Antibody variants against the thioesterase YigI

The target is the medium/long-chain acyl-CoA thioesterase YigI from Pseudomonadota.

Target sequence: MNEALNPPSLAEAVNAKGFTKAAGFRIVTVQPGYAEVALPRRDDLLQFFGHFHGGVITALADQAAGIAVTSQLPKGRIGVTVELKINFMEPARGAELVARAKTLKMSGSIGVATVEIFSKDGISETLCAFCTATMRGLDLPTEFR

Starting antibody Fv: VH: QVQLQESGPGLVKPSETLSLTCTVSGFSVKDYELHWVRQAPGKGLEWLGVIATDGKTAYNTPFTSRLTISVDTSKNQFSLKLSSVTAADTAVYYCARSELTAFDHWGQGTLVTVSS VL: EIVLTQSPDFQSVTPKEKVTITCRASQSVYLNLHWYQQKPDQSPKLLIKHADNLESGIPSRFSGSGSGTDFTLTINSLEAEDAATYYCQQGVSVPYTFGQGTKLEIK

Predicted starting complex, target first:
């Protein structure tokens, strides 16, 4: 019997609690193996001279990768990060960050994703970081099933 | 030093194309998002559209079929063409640049009257 | 489309008084809300960017506050040259939109 995959509503429920709620991450799109997550600029997200902090960019990438992999796990399982590597390539000076995550490979409960992170100013986007992530599927706590 | 200046005909006949140019100094048109905004006499500000640094454009919904914004980097200019004009298009037209979505510099505006 | 509604539409004020203008967005614009002053026969001038950041060269009697859907522009001690129309503008999504304007006149 093929197990049903996680619905997009799971990503919204998880994102609405804890750190991701406090950080203000906004889910733009969730599709099988794909996630787009945005983060509007705030002063408390910036490093000391006004660009998005590298830790903030990393957190956004981690969330997007987790959502993308979780969308390809059986219902009731969530991806947690095993390993994440990020390269910062351009200053993140825009009014918004947008992370676009794609699941590259699923092998059992292991998922590998890539994340492109863009700094958006108006309608212009600059690729400011690139991330690879390894995620492992775990059972959700009963309260989220 | 940062300056924008609109130029073009002040009178346009109905059904014709309104054409304006914004000449820029103190910065390069390739480095900023560039906008057109208009204001009908006695009315508020209406955003028309934008051209981004990569040449991508976006237009306000009522204008998507009639409006073209373009850039000429060699002349440090950008332009507006609005086709099939009517009296409702009579307005002062402003060019502006933006940084982090705030319009920090504006041209002085040029009145365009659509009349027979 | 994000609609910005300003209040009041018009206000006649005495010099030295405190003036408050509000802008309400139909959905969250986060901090991406800007304020402009337009004097008669002039182009708009940026006053406040990103809700509360005073633009260089703007007098300190101007200030902004708010986040999300509710924003306020304050003039702490009105001067005669502050007679103008004031606009808010959101930069979150295309189409970018302006409020309908608030006209201030001096009594």
């Amino acid at each position: 019997m093929n197990e049903a995959l996680n619905p997009p509503s799971l990503a919204e429920a998880v994102n609405a609690k804890g750190f991701t709620k406090a950080a203000g991450f906004r889910i733009v799109t969730v599709q099988p193996g794909y996630a787009e997550v945005a983060l509007p600029r705030r002063d408390d997200l910036l490093q000391f001279f006004g660009h998005f902090h590298g830790g903030v960019i990393t957190a956004l990438a981690d969330q997007a990768a987790g959502i993308a992999v979780t969308s390809q796990l059986p219902k009731g399982r969530i991806g947690v990060t095993v390993e994440l590597k990020i390269n910062f390539m351009e200053p993140a000076r825009g009014a918004e960050l947008v992370a676009r995550a794609k699941t590259l490979k699923m092998s059992g409960s292991i998922g590998v994703a890539t994340v492109e992170i863009f700094s958006k100013d108006g309608i212009s986007e600059t690729l400011c970081a690139f991330c690879t992530a390894t995620m492992r599927g775990l059972d959700l706590p009963t309260e989220f099933r | 030093q940062v300056q924008l200046q609109e130029s073009g005909p002040g009178l346009v006949k109905p059904s014709e194309t309104l054409s304006l140019t914004c000449t820029v100094s103190g910065f390069s048109v390739k480095d900023y998002e560039l906008h057109w905004v208009r204001q009908a006499p006695g009315k508020g500000l209406e955003w028309l559209g934008v051209i981004a640094t990569d040449g991508k454009t976006a237009y306000n919904t009522p204008f998507t079929s009639r409006l073209t914004i373009s850039v000429d980097t060699s002349k440090n200019q950008f332009s507006l063409k609005l086709s099939s004009v009517t009296a409702a298009d009579t307005a002062v037209y402003y060019c502006a640049r933006s940084e982090l979505t705030a319009f920090d510099h504006w041209g002085q505006g040029t009145l365009v009257t659509v009349s027979s | 489309e994000i609609v910005l509604t300003q209040s009041p539409d018009f206000q006649s004020v005495t010099p030295k008084e405190k003036v408050t203008i509000t802008c309400r967005a139909s959905q969250s614009v986060y901090l991406n809300l800007h304020w402009y002053q337009q004097k008669p026969d002039q182009s708009p001038k940026l006053l406040i960017k990103h809700a509360d950041n005073l633009e260089s060269g703007i007098p300190s009697r101007f200030s902004g506050s708010g986040s999300g859907t509710d924003f306020t522009l304050t003039i702490n001690s009105l001067e005669a040259e502050d007679a103008a129309t004031y606009y808010c503008q959101q930069g979150v999504s295309v189409p970018y939109t302006f409020g309908q304007g608030t006209k201030l006149e001096i009594k």

Every structure and binding outcome described here is computed rather than measured.

Q: The first mutant carries H:E33D/L:N53E (H: and L: mark the sequentially numbered heavy and light chains; target residues have no prefix). How does it compare with its parent, the starting design?

A: It comes out far behind in the prediction, with no reliable pose. In the parent, H:E33 in CDR-H1 rests against G122 and hydrogen-bonds to the I123 and S124 backbone and the S124 side chain. L:N53 in CDR-L2 makes no steady contact. Shorter reach or added negative charge could be responsible, but this pairing cannot separate them.

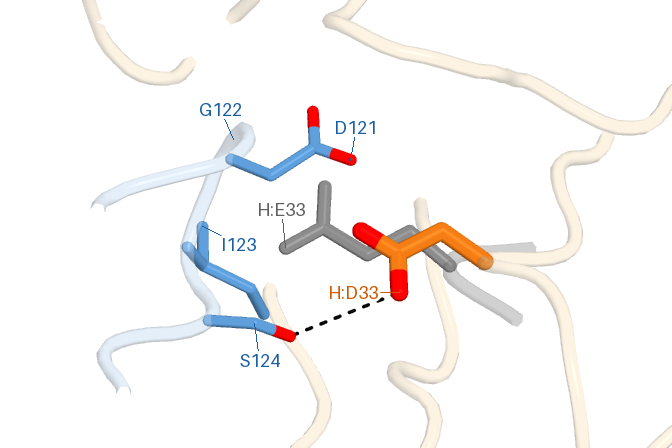
H:E33D beside D121 to S124, with the old side chain gray, the new one orange and target residues blue. Throughout, dashed lines are the polar contacts of just the one model drawn; the discussion ignores those that don't recur across predictions.

Q: What does H:L100Q/L:L31E do to the starting design?

A: The predicted effect is strongly positive, and this becomes the parent. In CDR-H3, H:Q100 keeps leucine's G94 contact and backbone hydrogen bond to D121, while also touching R93 and bonding to its backbone. In CDR-L1, L:E31 lies against R42 as leucine did, plausibly suiting that positive residue despite nearby D43. L:N53 gains a hydrogen bond to D43. Neither swap can take sole credit.

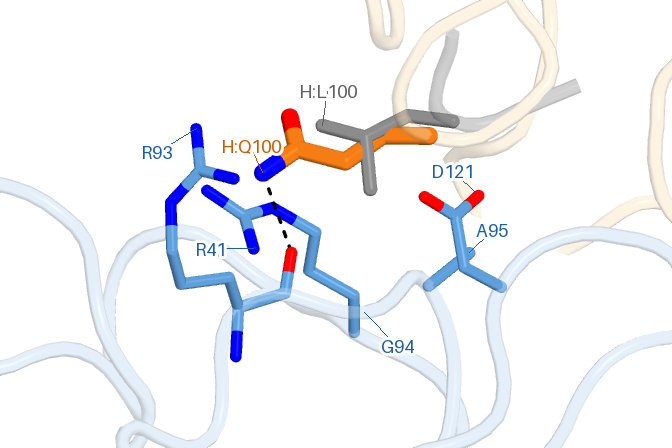
H:L100Q with R41, R93, G94, A95 and D121.

Q: How does H:E33G/H:Q100L fare against this parent?

A: It is far inferior by the score and cannot be placed confidently. Glycine has no side chain to bond with I123 and S124, and leucine lacks the amide that reaches the R93 backbone. Either loss may matter.

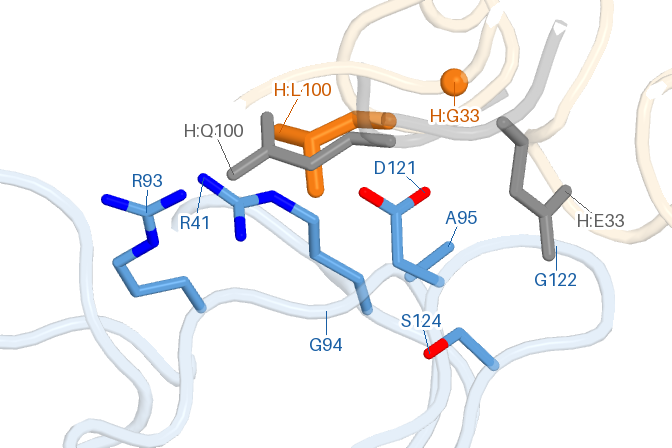
H:E33G/H:Q100L near R93, G94, G122 and S124.

Q: What about H:Q100I alone?

A: It is expected to help and is carried forward. Isoleucine gives up the hydrogen bond to R93 but nestles against R41, R93, G94 and A95, keeping the backbone bond to D121. Broader packing apparently outweighs the lost polar contact.

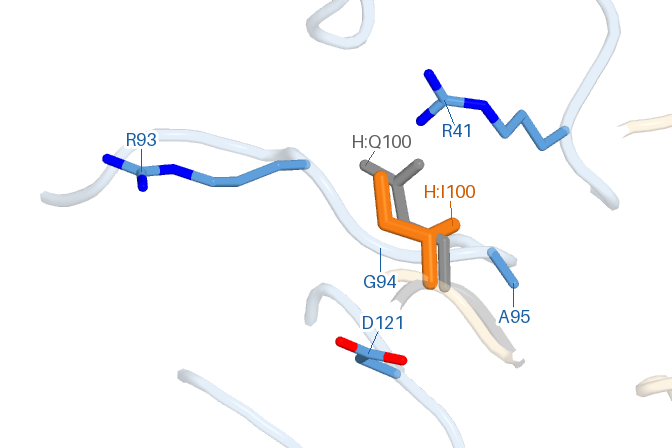
H:Q100I among R41, R93, G94, A95 and D121.

Q: What happens when L:E31N removes a charge from CDR-L1?

A: The mutant comes out behind in the prediction. Glutamate lies along R42 and bonds to the D43 backbone, whereas asparagine bonds to the R41 backbone instead. H:I100 also loses its R93 contact. Relief from the like charge of D43 seems insufficient to cover these losses.

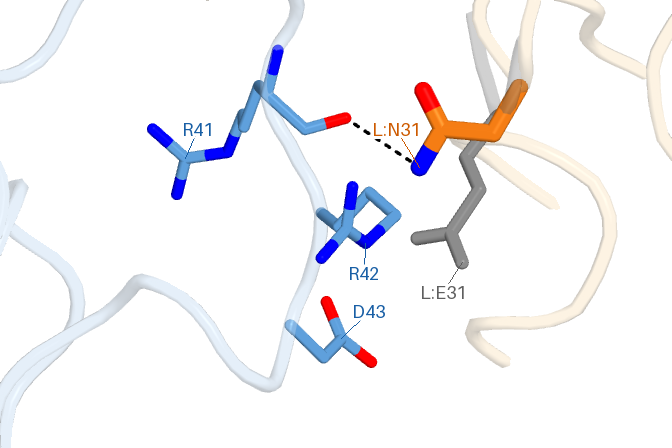
L:E31N beside R41, R42 and D43.

Q: How does H:I100L/L:E31R compare with the parent?

A: Its predicted effect is strongly negative. Leucine retains G94, A95 and the D121 bond but loses R41 and R93, and the backbone bond from H:T101 to D121 disappears. L:R31 only grazes R42, perhaps because both are positive. The blame cannot be divided between the swaps.

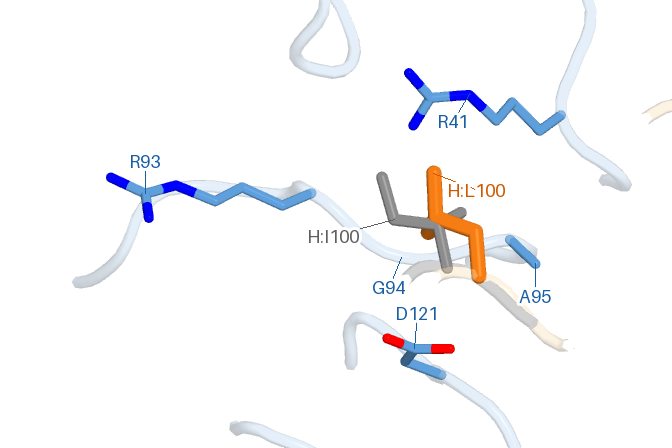
H:I100L with R41, R93, G94, A95 and D121.

Q: L:E31D keeps the charge on a shorter side chain. What follows?

A: The swap is expected to hurt. Aspartate only brushes R41, R42 and D43, losing glutamate's packing against R42 and its bond to the D43 backbone. Together with the asparagine result, this suggests that reach matters here and negative charge alone is not enough.

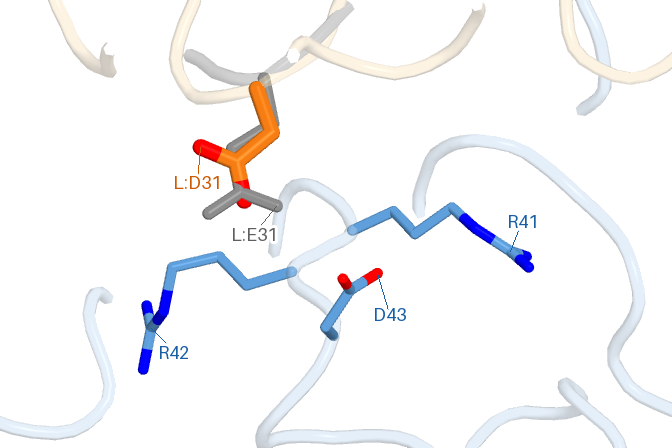
L:E31D next to R41, R42 and D43.

Q: Where does H:I100L/L:N53E stand?

A: It is inferior by the score. Packing at H:100 shrinks to G94, and L:E53 puts a negative charge near D43, which asparagine only skims. Hydrogen bonds from H:T101 to D121 and from L:Y30 to R26 also vanish. Reduced packing and repulsion are both plausible causes.

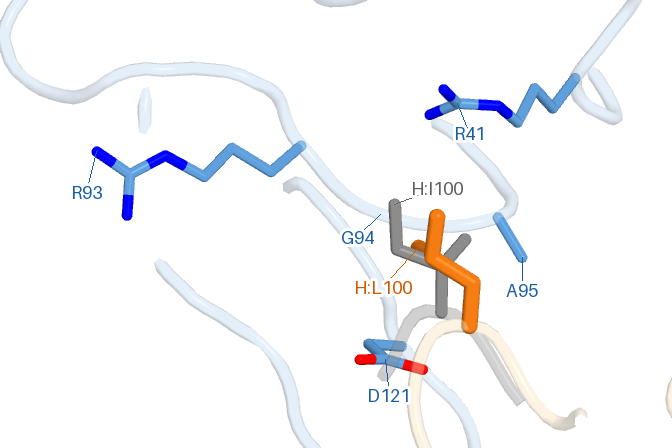
H:I100L near R41, R93 to A95, and D121.

Q: What comes of H:I100L/L:V94F?

A: This mutant falls far behind in the prediction. In CDR-L3, phenylalanine presses against G122 and I123, where valine hardly reaches I123, but leucine again loses R41, R93 and A95. Every mutant containing H:I100L trails this parent, which casts suspicion on leucine's shape, although the swap never appears alone.

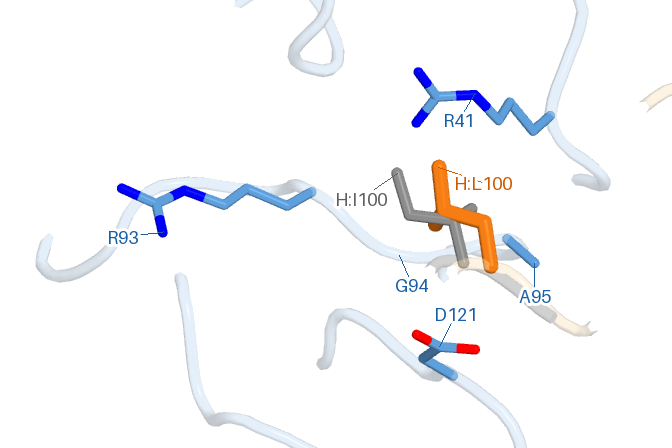
H:I100L alongside R41, R93, G94, A95 and D121.

Q: What is the effect of H:E33Y/L:H50S?

A: The pair is expected to hurt badly, and no dependable pose emerges. Tyrosine puts a bulky ring where a carboxylate bonds to I123 and S124. Since L:H50 in CDR-L2 has only a glancing contact with R41, the heavy-chain swap is the likelier cause.

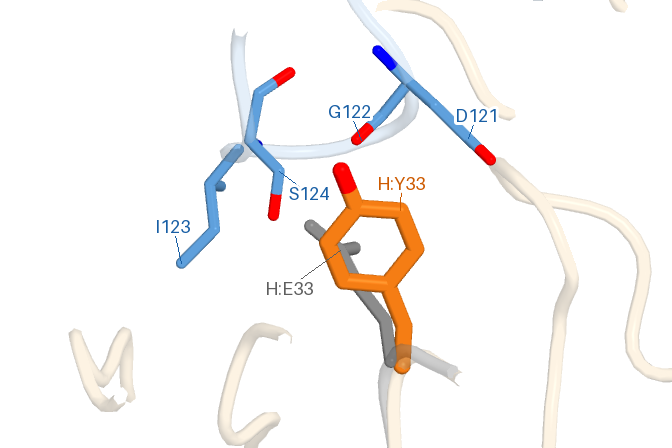
H:E33Y, laid onto the parent's pose, beside D121 to S124.

Q: Does H:T57S in CDR-H2 change anything?

A: It comes out about level in the prediction, so the parent stays. Threonine and serine both make only marginal contact with I123, suggesting that the methyl group contributes little.

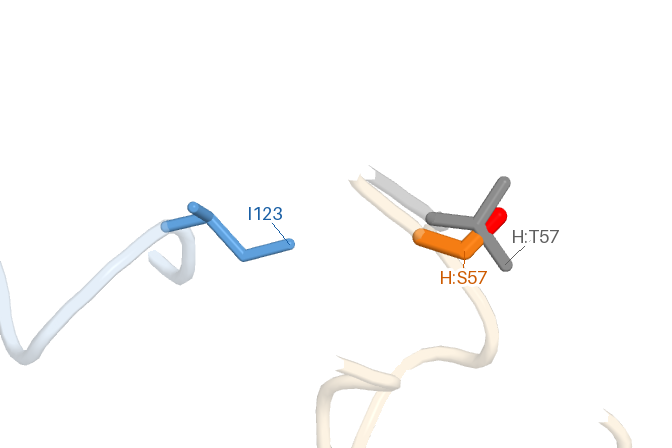
H:T57S next to I123.

Q: How does H:E33G/H:I100D/L:N53E perform?

A: It is far inferior by the score, with no trustworthy pose to inspect. The swaps remove the side chain that bonds to I123 and S124, replace a well-packed isoleucine with a short acid, and add negative charge where D43 is nearby in the parent. Any of these could contribute.

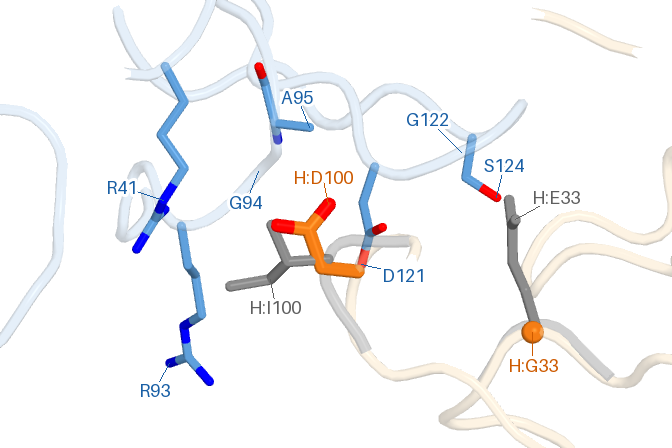
H:E33G/H:I100D, laid onto the parent's pose, near R93, G94, D121 and S124.

Q: And H:A52G/H:I100Q/L:D52Y?

A: The predicted effect is positive, and all three swaps pass into the new parent. In CDR-L2, L:Y52 leans against D43, replacing an aspartate that presumably repels it, and the charge of L:E31 no longer sits close to D43. In CDR-H2, H:G52 gives up alanine's packing against I123, while neighbouring H:T53 gains hydrogen bonds to S124 and H:E33 now packs there too. H:Q100 touches R41 and G94 and bonds to the R93 backbone. Because glutamine trails isoleucine when compared alone, the gain probably comes from one or both of the other swaps.

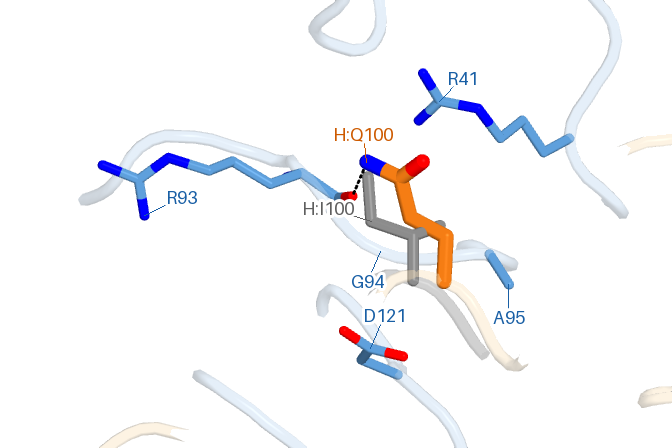
H:I100Q with R41, R93, G94, A95 and D121.

Q: What does H:K56R in CDR-H2 do?

A: Its predicted effect is roughly neutral, and it is not kept. Arginine bonds to the backbone of I123, a residue lysine only grazes in this parent. The contacts do not explain why that brings no gain.

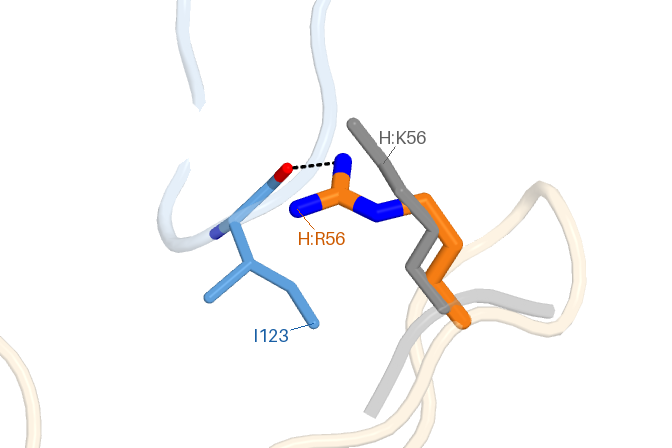
H:K56R beside I123.

Q: How does H:E33D fare alone on this parent?

A: It is about equal by the score, and glutamate stays. Aspartate still bonds to the I123 backbone and the S124 side chain, but loses glutamate's packing and its bond to the S124 backbone. H:T53 gains packing against S124 while H:A58 loses I123. The first mutant's collapse may therefore reflect L:N53E, the different parent, or both.

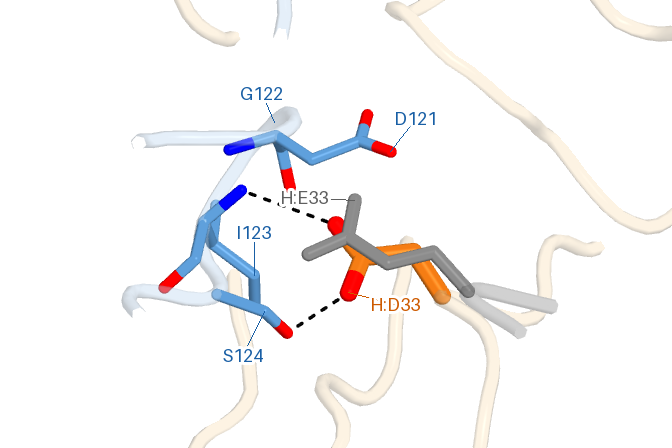
H:E33D with D121, G122, I123 and S124.

The best design overall carries H:A52G/H:L100Q/L:L31E/L:D52Y. It comes out far ahead of the start in the prediction, with a confidently modelled interface.

Final sequence: VH: QVQLQESGPGLVKPSETLSLTCTVSGFSVKDYELHWVRQAPGKGLEWLGVIGTDGKTAYNTPFTSRLTISVDTSKNQFSLKLSSVTAADTAVYYCARSEQTAFDHWGQGTLVTVSS VL: EIVLTQSPDFQSVTPKEKVTITCRASQSVYENLHWYQQKPDQSPKLLIKHAYNLESGIPSRFSGSGSGTDFTLTINSLEAEDAATYYCQQGVSVPYTFGQGTKLEIK

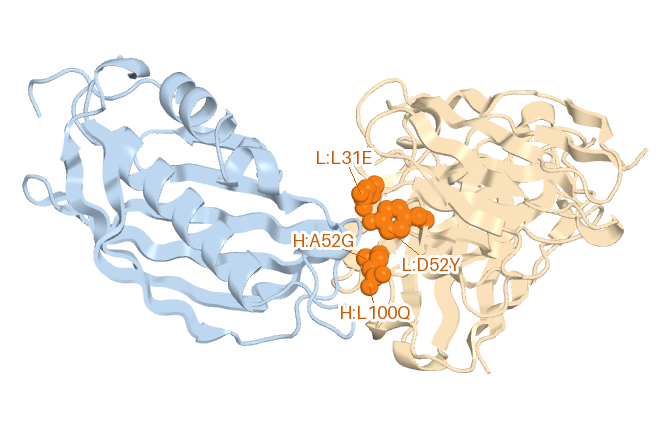
The final complex, with the target pale blue, the binder pale orange and side chains that differ from the start as orange spheres.

The predictions favor a binder that holds the D121 to S124 stretch through hydrogen bonds and modest hydrophobic packing. That means an acid at H:33, where aspartate can match glutamate in the final design, supported by H:T53 at S124 and by H:V50 and H:A58 at I123. The backbones of H:100 and H:101 bond to D121. The H:100 side chain does best when it reaches past G94 to R41 and R93, as isoleucine and glutamine can, with isoleucine ahead in the direct comparison.

On the light chain, the predictions favor a long glutamate at L:31 against R42. The best design also has L:Y30 at R26 and P40, and uncharged L:Y52 and L:N53 facing D43. They disfavor shortening L:31 to aspartate or asparagine. On the weaker evidence of combined swaps, they also argue against glycine or tyrosine at H:33, leucine or aspartate at H:100, arginine at L:31, and acids at L:52 or L:53.